Q: The target is a DUF2541 family protein from Alphaproteobacteria: MHLKRAAVLVGALGLAALAAQPSFARDRGPDHWEQLGCQKVGFLVDRDVIRVGRRDGKFSAIRLEVSGNTVFMNDLRVVYGNGAPDDIAVRSEIRDGGQTRALDLKGRGERVIDRIEMTYRAKPNFKGSAKVCVMGLT

The starting binder is a nanobody: QVQLQESGGGLVQAGGSLRLSCAASGSTFSIKEMGWYRQAPGKEREFVAAIDRDGSTLYADSVKGRFTISRDNAKNTVYLQMNSLKPEDTAVYYCAVINRLDDFKDYWGQGTQVTVSS

Where do they meet?

A: On target strand residues 38–41, Asp46, Asp48 and Lys131, and on loops that include Phe43, Leu44, Pro124 and Ser129. All three nanobody CDR loops and some framework residues take part. Numbering is sequential along each chain, not an antibody scheme. Every structure and outcome here is computed, not measured in an assay.

Q: The starting design is our reference. What if its CDR2 changes Ser56 to Trp and Leu58 to Tyr?

A: Ser56 grazes target Leu44, while Leu58 rests against target Phe43, Leu44 and Pro124. Predicted affinity is about unchanged, so the reference stays. Trp56 still only grazes Leu44, and Tyr58 keeps just Pro124. New contacts elsewhere may offset that loss.

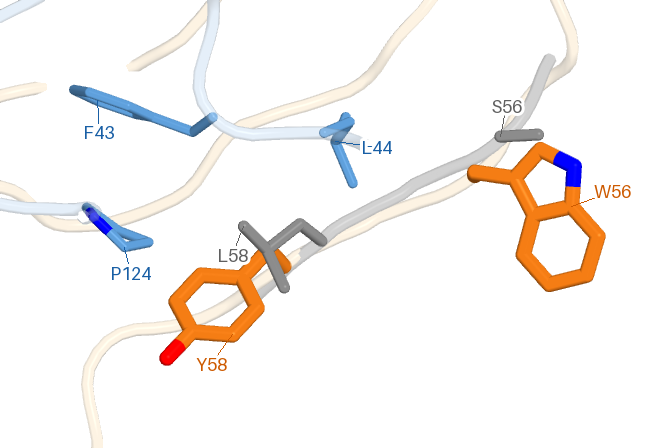
Ser56 to Trp and Leu58 to Tyr, with old side chains gray, new ones orange, and target Phe43, Leu44 and Pro124 blue. Throughout, dashed lines are the polar contacts of just the one model drawn; a bond that most other predictions lack is treated as absent in the text.

Q: What about Ile98 to Val and Asp106 to Ala, in CDR3?

A: Ile98 touches target Lys40 and Ser129; Asp106 forms a salt bridge with the first and hydrogen bonds with the second. Predicted affinity is much lower, and no reliable pose emerges. Shortening both side chains may remove support, but this step cannot separate their effects.

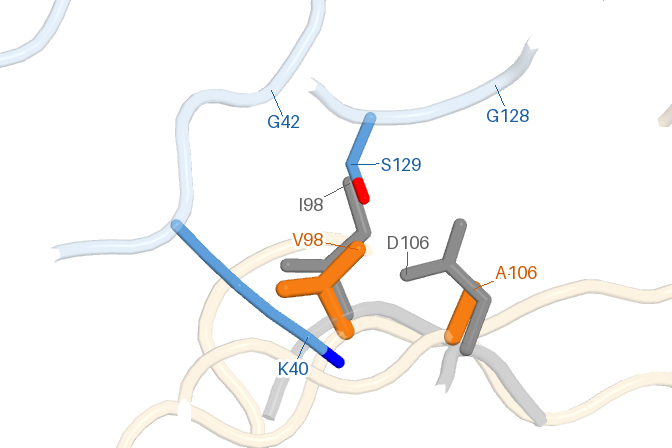
Ile98 to Val and Asp106 to Ala, overlaid on the earlier pose near target Lys40 and Ser129.

Q: And Leu101 to Tyr with Phe104 to Trp, also in CDR3?

A: Leu101 has no consistent target contact, while Phe104 lies against target Cys38, Gln39, Lys40 and Lys131. The predicted effect is positive, making this the reference. Trp104 keeps those partners, Tyr101 finds no lasting one, and binder Lys32 gains target Val41. The larger ring might cover the strands better, but either mutation could be responsible.

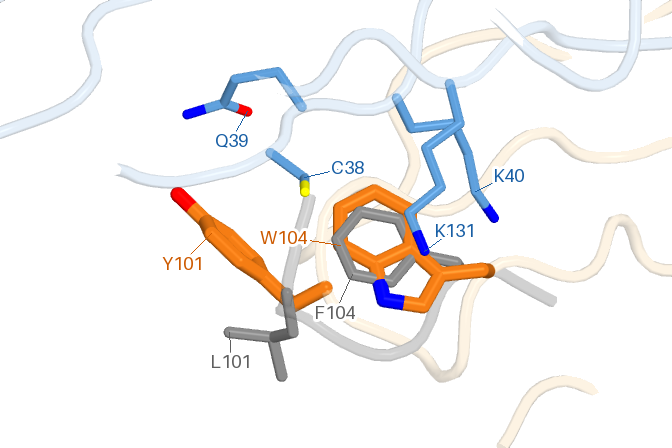
Leu101 to Tyr and Phe104 to Trp, with target Cys38, Gln39, Lys40 and Lys131.

Q: What happens with Ile51 to Arg and Ser56 to Arg?

A: Both original CDR2 residues only brush target Leu44. The predicted effect is neutral, and neither mutation is kept. Arg51 has no stable target contact, whereas Arg56 leans on Leu44 and hydrogen-bonds to the backbone of target Val45. Binder Arg100 loses its salt bridge to target Asp48, so gains and losses may cancel.

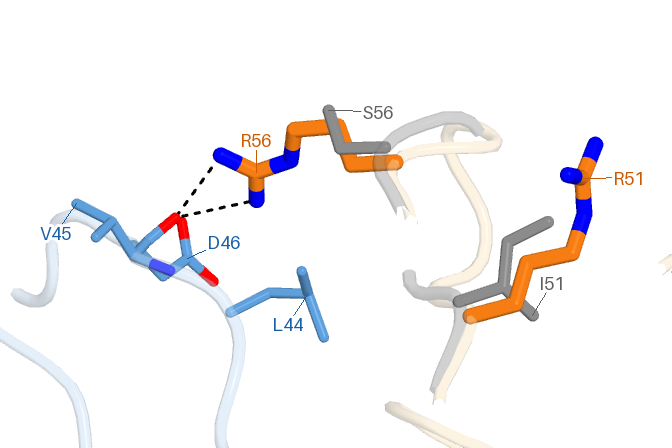
Ile51 to Arg and Ser56 to Arg, with target Leu44, Val45 and Asp46.

Q: How does Glu33 to Val fare, in CDR1?

A: Glu33 sits against target Gly42 and Leu44 and hydrogen-bonds to the backbone of Phe43 and Leu44. The predicted effect is strongly negative, with no dependable pose. Valine's side chain cannot accept those hydrogen bonds, which probably anchor the loop.

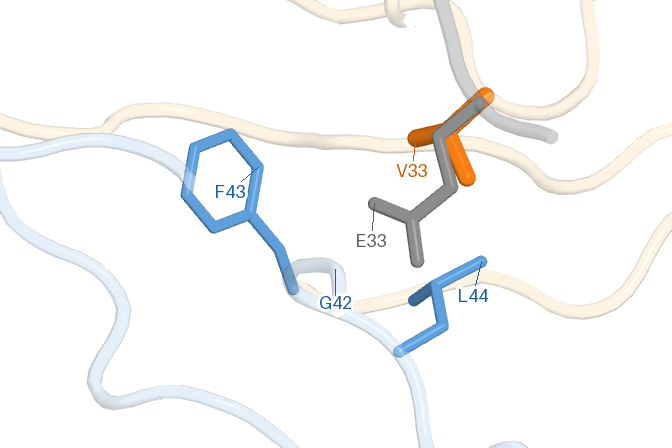
Glu33 to Val beside target Gly42, Phe43 and Leu44.

Q: What about Ile51 to Phe with Asp106 to Glu?

A: Ile51 skims target Leu44, and Asp106 bonds with target Lys40 and Ser129. Predicted affinity is far lower, and the nanobody cannot be placed confidently. Glutamate keeps the charge with a longer reach, but the pair alone cannot show whether that matters.

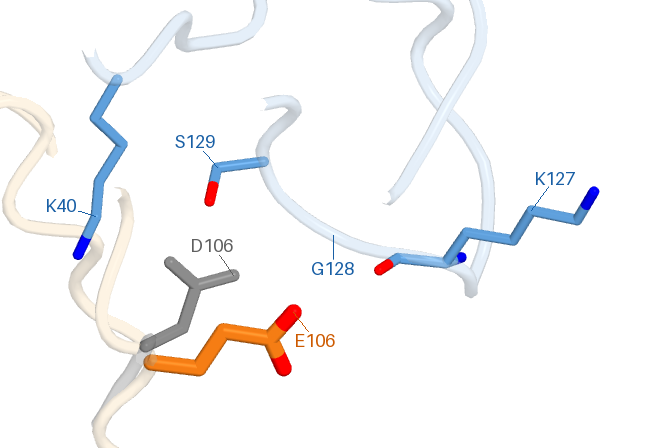
Asp106 to Glu, overlaid on the earlier pose near target Lys40 and Ser129.

Q: And Ile51 to Phe alone?

A: Ile51 has only that glancing contact with target Leu44. The predicted effect is again strongly negative, without a trustworthy pose, so the previous loss need not involve Glu106. Interface contacts do not explain this; perhaps the rigid ring disturbs the nanobody's own packing.

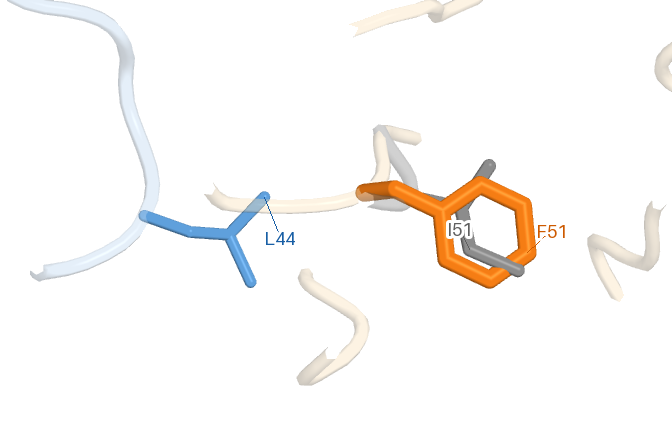
Ile51 to Phe, overlaid on the earlier pose near target Leu44.

Q: What comes of Glu33 to Gln and Asp106 to His?

A: Glu33 holds the target backbone at Phe43 and Leu44, while Asp106 engages target Lys40 and Ser129. Predicted affinity is much lower, with the pose unresolved. Two negative charges disappear, and glutamine may be a poorer partner for backbone NH groups, though neither mutation is isolated.

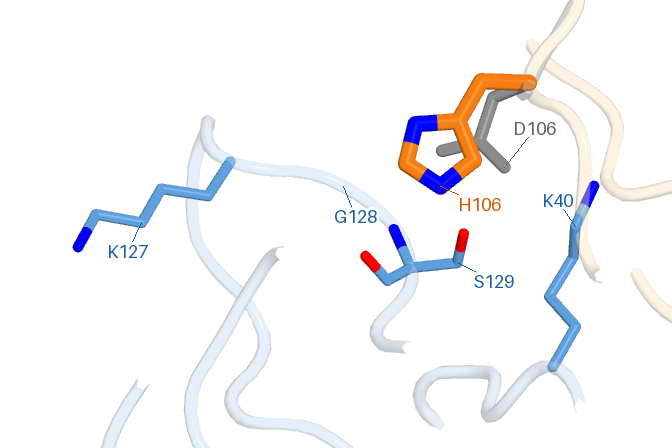
Asp106 to His, overlaid on the earlier pose near target Lys40 and Ser129.

Q: Suppose Glu33 to Asn accompanies Asn99 to Trp?

A: Glu33 bonds to that same loop, and Asn99 in CDR3 makes a backbone hydrogen bond to target Lys40. There is a large negative predicted effect and no credible pose. Asparagine may be too short, tryptophan too bulky, or both.

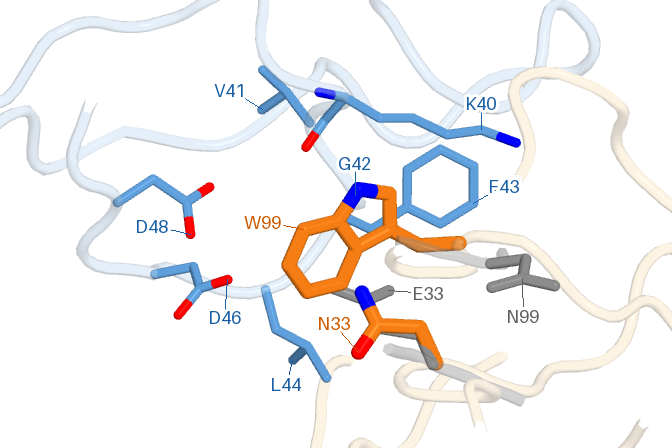
Glu33 to Asn and Asn99 to Trp, with target Lys40 through Leu44.

Q: What does Trp104 to Leu do?

A: Trp104 covers target Cys38, Gln39, Lys40 and Lys131. Predicted affinity holds about level, and the reference keeps tryptophan. Leu104 gives up that packing but hydrogen-bonds through its backbone to Lys40, while binder Tyr37 gains target Asn125 and Phe126. The ring appears dispensable.

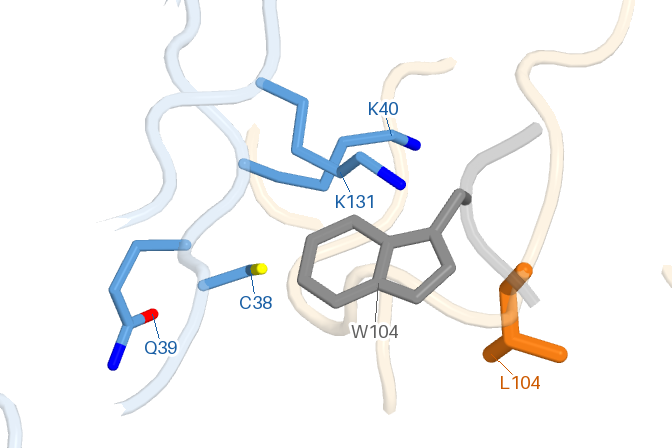
Trp104 to Leu, with target Cys38, Gln39, Lys40 and Lys131.

Q: And Leu58 to Ile with Trp104 to Asp?

A: Leu58 meets target Phe43, Leu44 and Pro124, and Trp104 covers the same strand patch. The predicted effect is neutral, so neither is retained. Ile58 keeps Leu44 and Pro124, and Asp104 bonds to target Lys40 through its backbone. That bond needs no particular side chain, which may explain the tolerance.

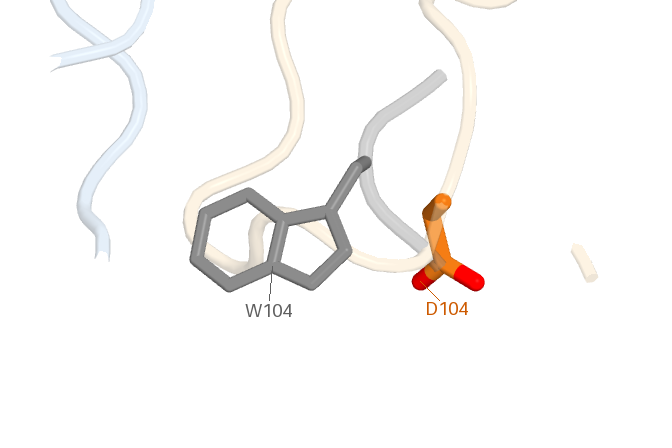
Trp104 to Asp, with the old binder overlaid on the new pose and no target residue close enough to draw.

Q: What if Trp104 to Leu comes with Lys105 to Tyr?

A: Trp104 lies on the strands, and the neighbouring Lys105 backbone bonds to target Lys40. Predicted affinity is far lower, with no settled pose. Since Leu104 alone is neutral, this implicates Tyr105, at least in this pairing, possibly through a change in CDR3 shape.

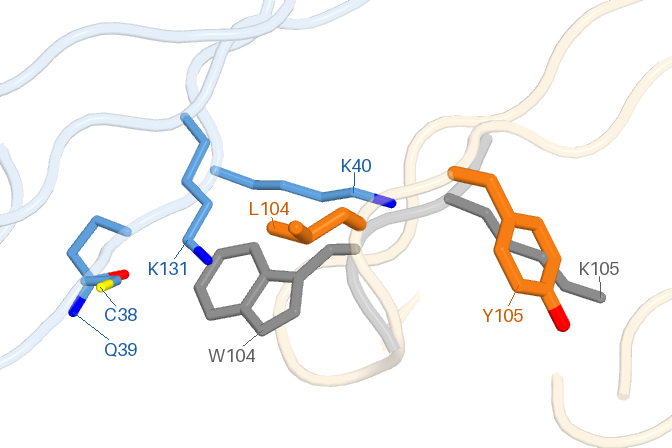
Trp104 to Leu and Lys105 to Tyr, with target Cys38, Gln39, Lys40 and Lys131.

Q: How about Leu58 to Met?

A: Leu58 spans target Phe43, Leu44 and Pro124. This step gives lower predicted affinity, and the reference stands. Met58 reaches only Leu44. Tyrosine and isoleucine both keep Pro124 in their neutral steps, suggesting that contact matters, although each comes with another mutation.

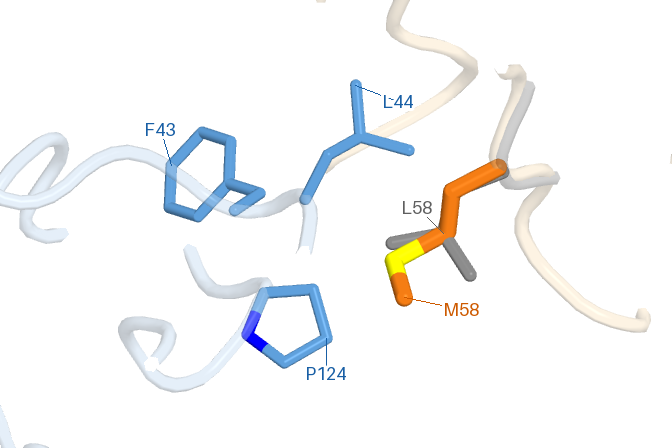
Leu58 to Met beside target Phe43, Leu44 and Pro124.

Q: And Ser56 to Arg alone?

A: Ser56 scarcely reaches target Leu44. Predicted affinity is higher, and Arg56 joins the reference. It lies along Leu44 and hydrogen-bonds to the backbone of target Val45, a spot that seems to suit a long side chain with a polar tip. Binder Tyr37 also gains target Asn125 and Phe126, while binder Leu58 loses Leu44. Arg51 apparently cancels the benefit in the earlier pair.

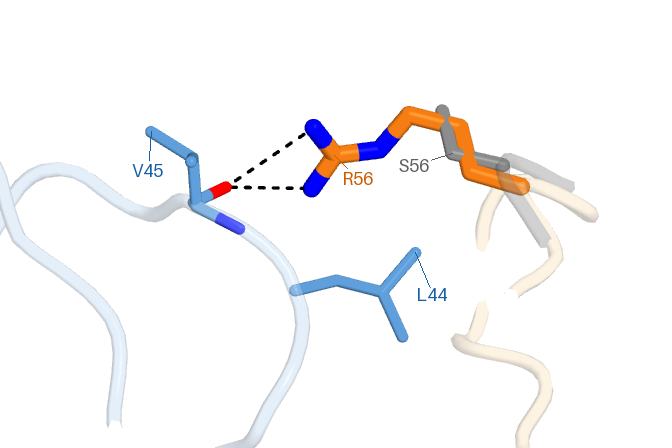
Ser56 to Arg beside target Leu44 and Val45.

Q: What about Asp52 to Ser in CDR2, with Asp106 to Gly?

A: Asp52 rests on target Leu44; Asp106 bonds with target Lys40 and Ser129. The predicted effect is positive, and both mutations enter the reference. Ser52 only brushes Leu44, and Gly106 has no persistent target contact. Elsewhere, binder Lys32 gains a salt bridge to target Asp48, binder Glu33 packs against target Phe43, and binder Leu58 regains Leu44, while binder Ile98 leaves Lys40 and Ser129. Smaller residues may let the nanobody settle differently, but neither mutation earns separate credit.

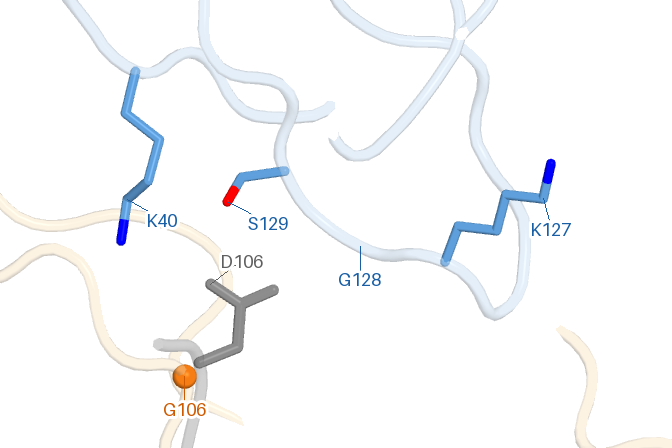
Asp106 to Gly, with target Lys40, Lys127, Gly128 and Ser129.

Q: Which design is best overall?

A: The one carrying Ser52, Arg56, Tyr101, Trp104 and Gly106: QVQLQESGGGLVQAGGSLRLSCAASGSTFSIKEMGWYRQAPGKEREFVAAISRDGRTLYADSVKGRFTISRDNAKNTVYLQMNSLKPEDTAVYYCAVINRYDDWKGYWGQGTQVTVSS

Its predicted affinity is much higher than the starting design's, with moderate confidence in the modelled interface.

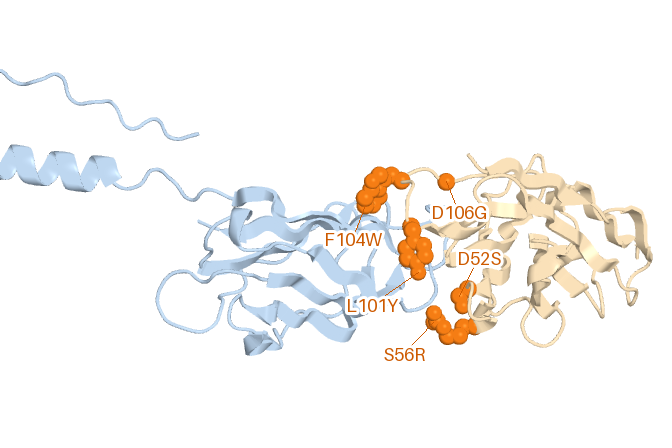
The final complex, with the target pale blue, the binder pale orange and side chains that differ from the start as orange spheres.

Q: What does this target want from a binder?

A: The predictions favor gripping the target's Phe43–Leu44 loop by both its backbone and its hydrophobic side chains. On the binder, that means glutamate at 33 and arginine at 56 for hydrogen bonds, leucine at 58 reaching target Pro124, and the aromatic Tyr37 and Phe47 against target Phe43. Binder Lys32 pairs with target Asp46 and Asp48, though positions 32, 37 and 47 are never varied.

In CDR3, Asn99 and Trp104 lie against the target around Lys40, but 104 tolerates smaller residues. The predictions also favor Ser52 and Gly106 together, despite the lost salt bridge. They disfavor valine at 33, phenylalanine at 51, methionine at 58 and probably tyrosine at 105, and every step that replaces Glu33 has much lower predicted affinity.